# Designing a minibinder for the strand edge of pyruvate synthase

An exposed strand offers backbone hydrogen bonds to almost any partner, so recognition also depends on matching the side chains around it. On our target, pyruvate synthase from the TACK group of archaea, that means accommodating aromatic rings and both kinds of charge close together.

Target sequence: MLVEVRWHGRGGQGIVTVSRLLAQAALIDGKYVQAFPEFGPERAGAPVTGFTRISDEPISIHSRIYNPEIIVLVDPTLLGKVNIVEGLVEGGTIVANTEMGPSEIKEELNVDNAKVYTVDATRIALDILGRPIYNTAMLGALLKVAPLASMDSMVKVVMDRFPGTVGEKNVAVIKGAYEEVKGY

The 93-residue binder pairs its third strand with this edge and rests its second helix alongside.

Starting binder: DEKKVELKSFDEKLFLKTIDEIRKKGYRHLIIPVQTDGSDEELAEIVKKYYKIVRKLLKKRYGKVKELRVSAIYDFNTEELYVANDIVFKKKQ

Predicted complex (target, then binder):
Amino acid sequence: MLVEVRWHGRGGQGIVTVSRLLAQAALIDGKYVQAFPEFGPERAGAPVTGFTRISDEPISIHSRIYNPEIIVLVDPTLLGKVNIVEGLVEGGTIVANTEMGPSEIKEELNVDNAKVYTVDATRIALDILGRPIYNTAMLGALLKVAPLASMDSMVKVVMDRFPGTVGEKNVAVIKGAYEEVKGY
Amino acid sequence: DEKKVELKSFDEKLFLKTIDEIRKKGYRHLIIPVQTDGSDEELAEIVKKYYKIVRKLLKKRYGKVKELRVSAIYDFNTEELYVANDIVFKKKQ
């Protein structure tokens, strides 16, 4: 099985970091993994994409991701400003950080044949941490929706990346988003 | 079904020659192996660096291309990095 994930956010929001954290967690679980940023005609403060590729078999692919199975919207302000569903496979999955419900997002994106999940990761981060650290929370939502990596492996990777209190806070928001994500 | 050319190393003359081959064959992808320490910081700098270099070389050789995207694809199992250049050329009249 091969799963390709595209992450949408903005510069400075840790999009490269979360795409790699997912890969590293899946690697611990014995998967074959790639992660990569992509740069195009964007400017400072502009949209940024990240990618994660996960397989049960060795990966010989060296090209970009054209048709992701999963799209993660980390920064809700991109809704309506970037075509975040470009190339999404038929029956693919969207996991969005938003106050809106899954039906509202499905209508907003004009997607009929997609699985849509939402979580208010920004609110979860504010409630648990007092700060809007929502990029890693989206890992929790994603893991609930798609078993790409175990929560145990994700916790280990996060604690290794963010030692001490910062790591514990990131684990807390990840688990919070895991519990709260809802779908259609 | 990938239509690509993969370089063994980055060299400006080889790159320009390979771009001509890619356009002639109707290909889009040019893959460059790159050495890296695998850190988030270096991958971000590599993709930015290669975007600037590749854009400049394409502009010099062909003028403005229709689209250029550059990805720094890191494989965690092999610890290899590939800079994937996806180039869309403008059509001739």

All structures and binding effects described here come from computer prediction, not laboratory measurement. Each variant is built on the running best, initially the starting binder.

## 1. A84N

A84, on the binder's fourth strand, grazes target H62, S63 and R64. The A84N variant is predicted to bind about as tightly as the running best and is set aside. Asparagine hydrogen-bonds to the H62 backbone, but binder D86 stops packing against target Y66, perhaps cancelling the benefit.

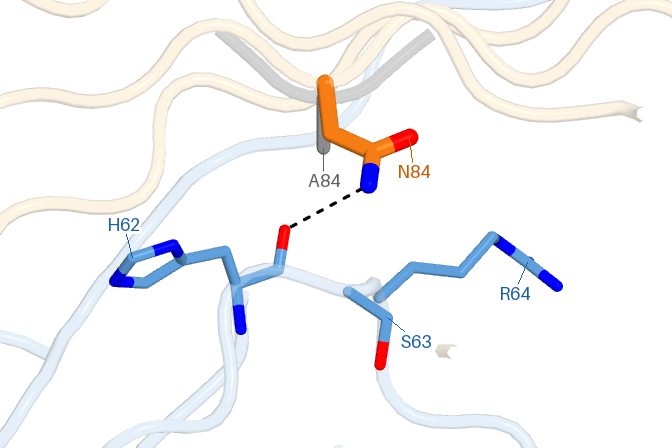
A84N, with the old side chain in gray, the new one in orange, and target H62, S63 and R64 in blue. Each close-up shows one of several predicted models, with close polar atoms joined by dashes; the text follows the consensus of the predictions, so the two can differ.

## 2. F76Q

Binder loop residue F76 nestles among target R20, A23, Q24, L27, V33, Q34 and A35, and pairs its backbone with V33. When F76Q is modeled, the complex is about as stable, so F76 stays. Glutamine hydrogen-bonds to the backbones of target V33 and I59 and leans on I59, which may compensate for the missing ring.

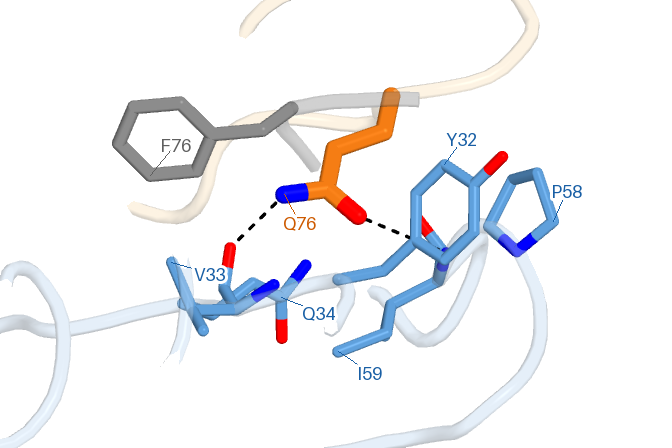
F76Q near target Y32, V33, Q34, P58 and I59, with the old binder overlaid on the new pose.

## 3. R69Y

On the binder's third strand, R69 lies against target E38 and R64, forming a salt bridge with the former while sharing the latter's charge. In the R69Y variant, predicted binding is stronger, making it the running best. Tyrosine keeps both neighbors and adds target G40 and P41, while binder K48 gains contact with target F39. Broader packing and relief from repulsion probably outweigh the salt bridge.

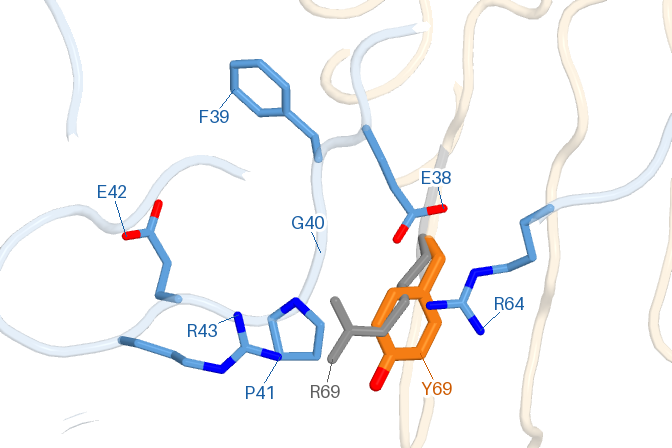
R69Y beside target E38 through R43, and R64.

## 4. E41D

E41 sits in a binder loop, without lasting target contact. The E41D variant is expected to bind about as tightly as the running best and is not kept. The shorter acid also makes no steady contact, and losing a salt bridge between binder D40 and target R161 has little apparent cost.

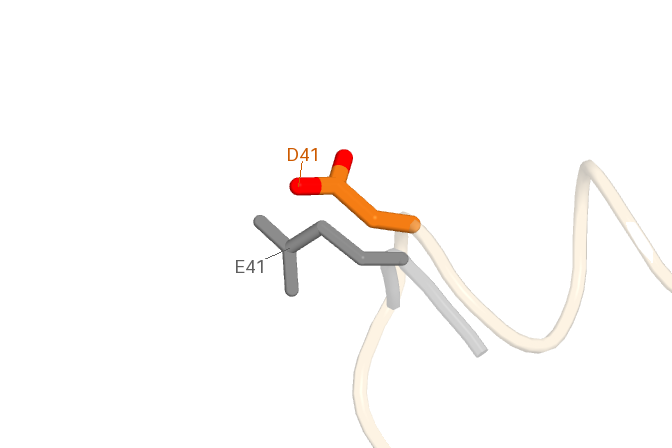
E41D, with no target residue near enough to draw.

## 5. Y69S

Back on the third strand, binder Y69 covers target E38, G40, P41 and R64. Modeling Y69S destabilizes the complex, so tyrosine stays. Serine only brushes target E38, F39 and R64, and binder A72 loses its packing against target P37. Serine seems too small to span this patch.

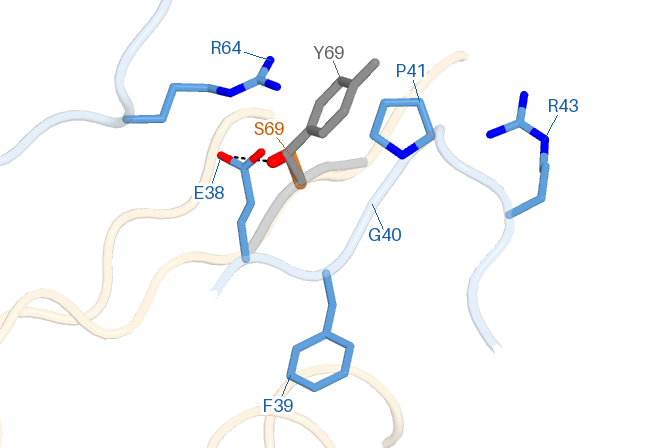
Y69S beside target E38 through P41, R43 and R64.

## 6. K48E

K48, on the binder's second helix, rests against target F39. With K48E, computed binding is about as strong as in the running best, which stands. Glutamate touches F39 too, suggesting that the contact relies on side-chain carbons more than charge.

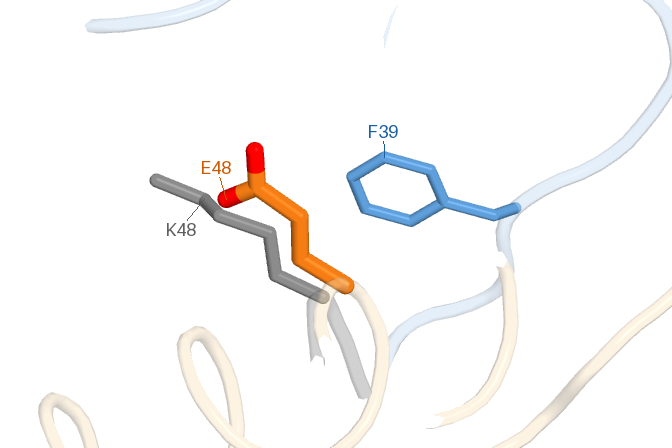
K48E next to target F39.

## 7. S39N

Binder loop residue S39 skims target R20. The S39N variant has about the same predicted affinity and is dropped. Asparagine finds no steady partner. Hydrogen bonds from binder E6 to target H62 and binder G38 to target R20 disappear, seemingly without much consequence.

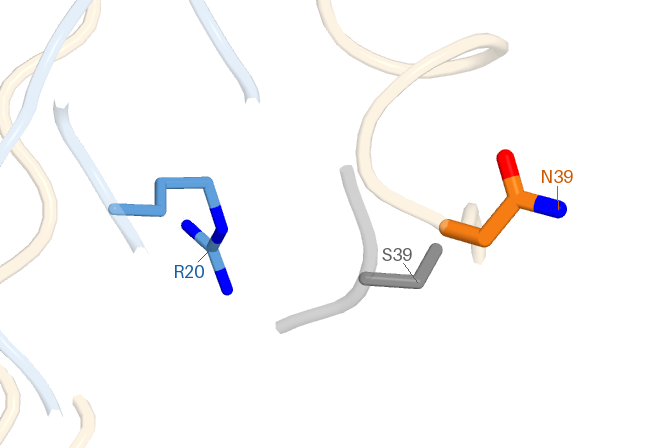
S39N near target R20.

## 8. Y69F

Y69F removes the hydroxyl from the binder's third-strand tyrosine, which lies over target E38, G40, P41 and R64. The modeled complex is essentially unaffected, and Y69 is retained. Phenylalanine reaches the same residues, so the ring appears to do the work.

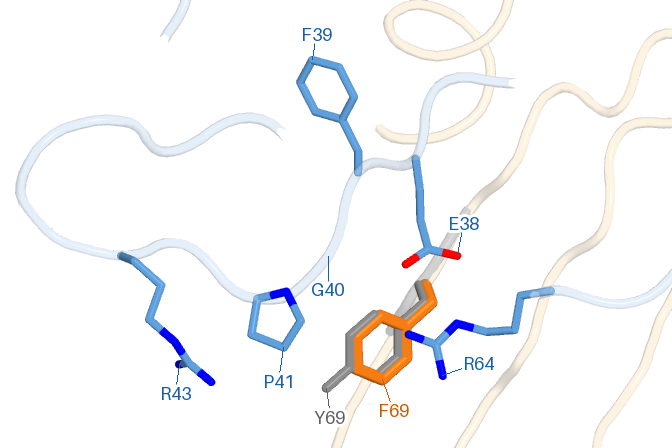
Y69F alongside target E38 through P41, R43 and R64.

## 9. E6H

E6, in a loop near the binder's N-terminus, hydrogen-bonds to target H62. In the E6H variant, predicted binding matches the running best, so E6 remains. Histidine makes no lasting contact. Elsewhere, binder D75 gains a hydrogen bond to target Q34 while others to target T17 and R20 vanish, possibly an even trade.

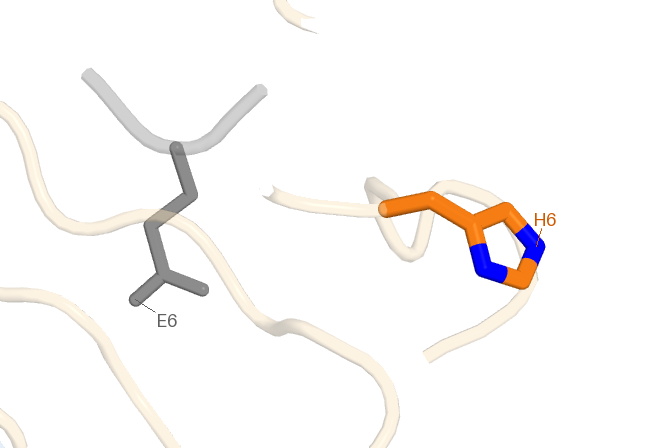
E6H, with the old binder overlaid on the new pose and no target residue close enough to show.

## 10. Y69Q

Y69Q puts a flexible amide in place of the third-strand ring covering target E38, G40, P41 and R64. This variant is predicted to bind less tightly and is discarded. Glutamine reaches E38 and R64 but misses G40 and P41, and binder K48 leaves target F39. A broad, flat face likely fits better, since glycine leaves the target backbone exposed.

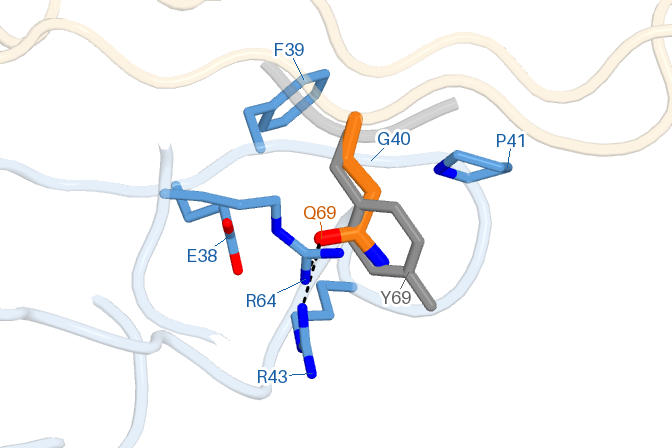
Y69Q facing target E38 through P41, R43 and R64.

## 11. S39D

S39D adds a negative charge to the binder loop where serine lightly touches target R20. Modeled stability hardly moves, and serine stays. Despite the nearby arginine, aspartate forms no salt bridge or other steady contact, perhaps because it faces solvent.

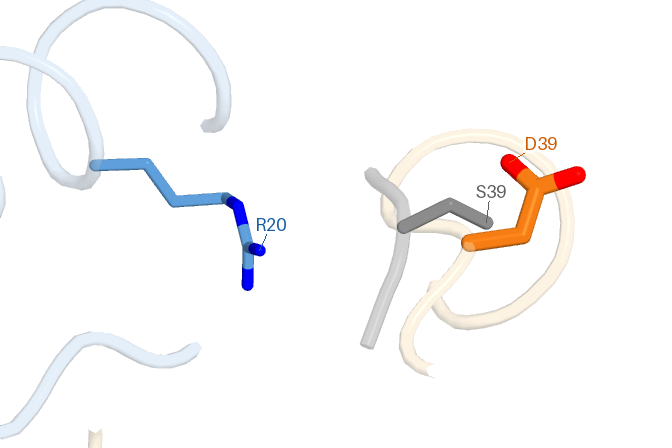
S39D near target R20.

## 12. Y74F

Y74, on the binder's third strand, pairs backbone to backbone with target A35. In the Y74F variant, binding is computed to be about as strong, leaving the running best unchanged. Phenylalanine preserves that hydrogen bond, which does not involve the hydroxyl.

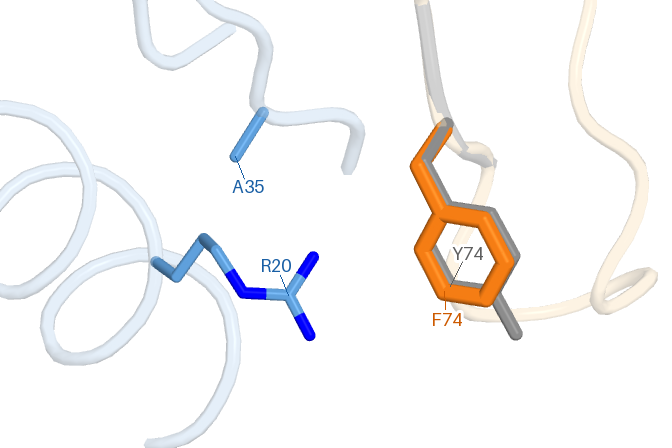
Y74F with target R20 and A35.

## 13. I31V

I31, on the binder's second strand, leans against target H62. The I31V variant is expected to bind about equally well and is not adopted. Valine still reaches H62, so the extra carbon appears dispensable.

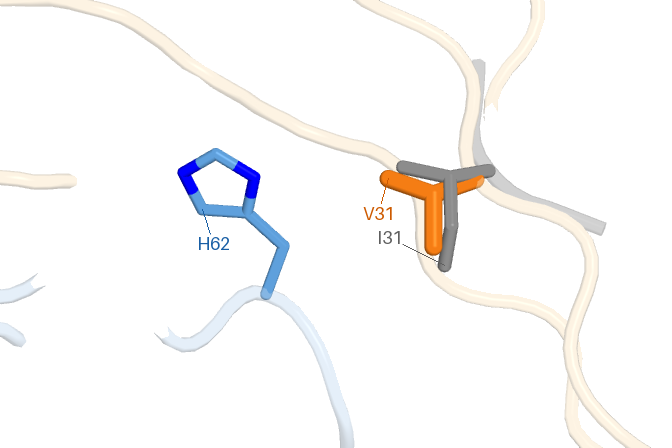
I31V beside target H62.

## 14. A44L, K48E and Y82W

On the binder's second helix, A44 has no steady partner and K48 touches target F39. On its fourth strand, Y82 meets target H62. When A44L, K48E and Y82W are modeled together, the complex is stabilized, and all three enter the running best.

L44 now reaches target V16 and P37, while E48 and W82 keep their predecessors' partners. Binder L43 and V47 also gain packing against target P37 and E38, respectively. Better hydrophobic coverage is a plausible cause. K48E alone made little difference, but neither other change is tested alone, so credit cannot be assigned.

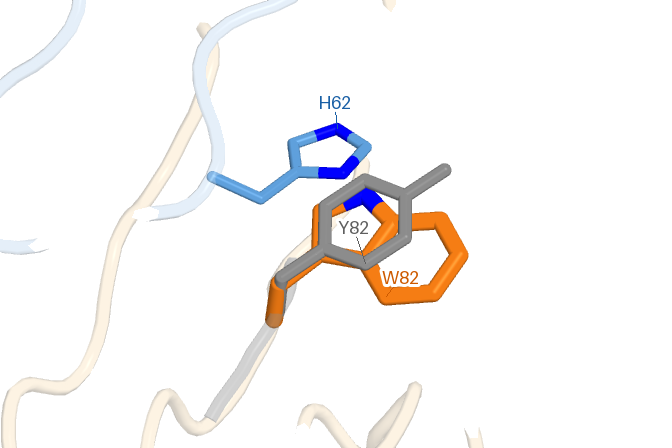
Y82W against target H62.

## 15. L44A, Y69R and W82Y

These changes restore the binder's original residues at helical L44 (touching target V16 and P37), third-strand Y69 (target E38, G40, P41 and R64) and fourth-strand W82 (target H62). Predicted binding is weaker, so the running best holds.

Alanine merely grazes target F39, and Y82 still meets H62. Arginine recovers the E38 salt bridge but gives up G40 and P41 and sits near positive R64. Lost packing and renewed repulsion may both contribute.

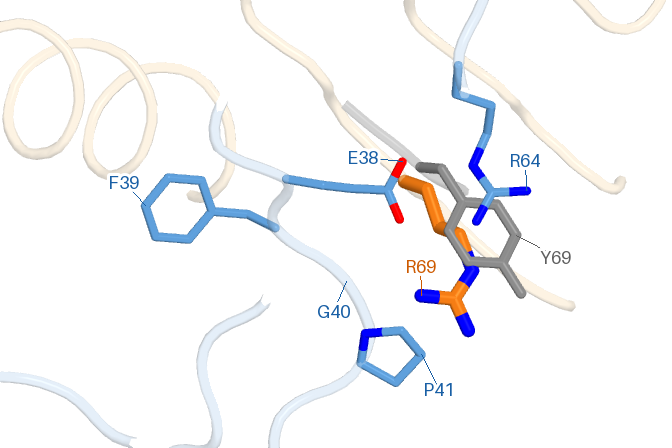
Y69R near target E38 through P41, and R64.

## 16. V47K, V70R and N77Y

The binder's helical V47 contacts target P37, E38 and F39, and third-strand V70 pairs with the F39 backbone. Binder loop residue N77 hydrogen-bonds to the backbones of target K31 and V33 and touches Y32. The variant with V47K, V70R and N77Y is predicted to bind far less tightly and is rejected.

No reliable bound arrangement emerges, so contacts cannot explain the result. Burying new charges or losing asparagine's hydrogen bonds could be responsible.

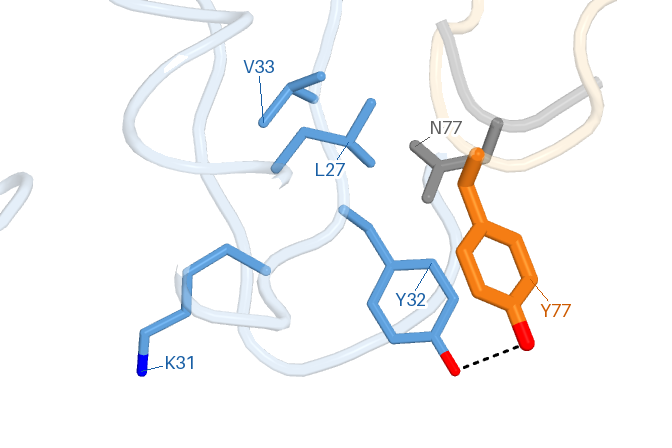
N77Y with target L27, K31, Y32 and V33.

## 17. S71M

S71, midway along the binder's third strand, touches target F36 and E38 and hydrogen-bonds to the latter. Modeling S71M stabilizes the complex, and the change is kept. Methionine gives up the hydrogen bond but retains both neighbors and extends to target R64. Its long, nonpolar side chain probably covers this surface better, though other contacts shift too: at target H62, binder P33 takes over from I31, and binder E6 regains its hydrogen bond.

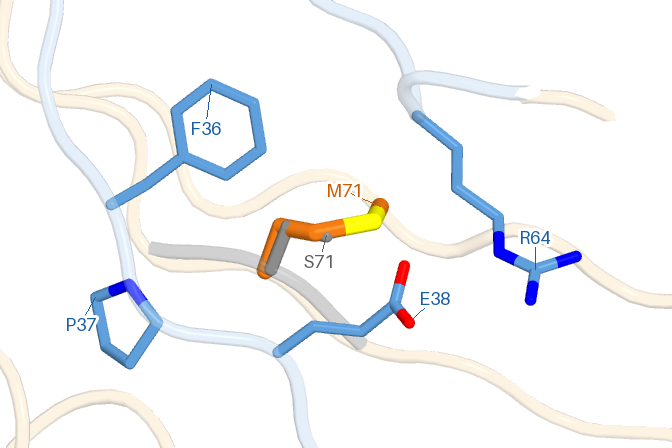
S71M among target F36, P37, E38 and R64.

## The resulting design

The overall best is variant 17, carrying A44L, K48E, R69Y, S71M and Y82W. It is predicted to bind far better than the start, with a confidently modeled interface.

Final binder: DEKKVELKSFDEKLFLKTIDEIRKKGYRHLIIPVQTDGSDEELLEIVEKYYKIVRKLLKKRYGKVKELYVMAIYDFNTEELWVANDIVFKKKQ

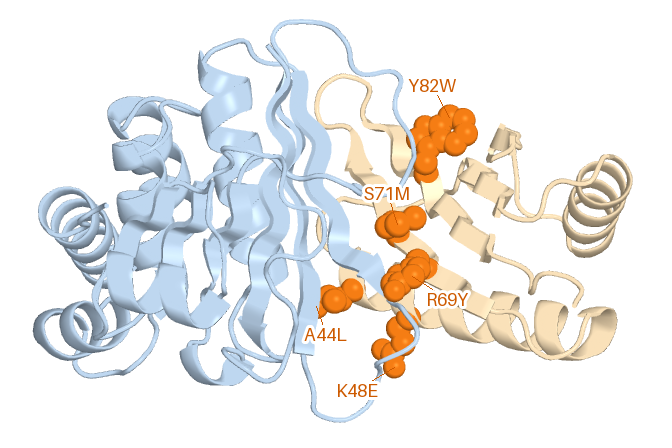
The final complex, with the target in pale blue, the binder in pale orange, and side chains that differ from the start as orange spheres.

## What this target wants

The predictions favor a paired strand surrounded by broad packing. The backbones of binder positions 70, 72 and 74 pair with target F39, P37 and A35. Binder position 69 does best with an aromatic ring over target E38, G40, P41 and R64, while 71 prefers methionine to serine.

In the favored design, hydrophobic binder residues L43, L44 and V47 together cover target V16, P37 and F39, and W82 meets target H62, although the separate values of L44 and W82 are unresolved. Binder F76 and N77 hold the far end of the strand, with glutamine tolerated at 76. The single changes tried at binder positions 6, 31, 39, 41, 48, 74 and 84 matter little.

The predictions argue against serine, glutamine or arginine at 69, and against combining positive charges at 47 and 70 with tyrosine at 77. Around target E38, they favor covering more surface, even at the cost of a salt bridge or hydrogen bond.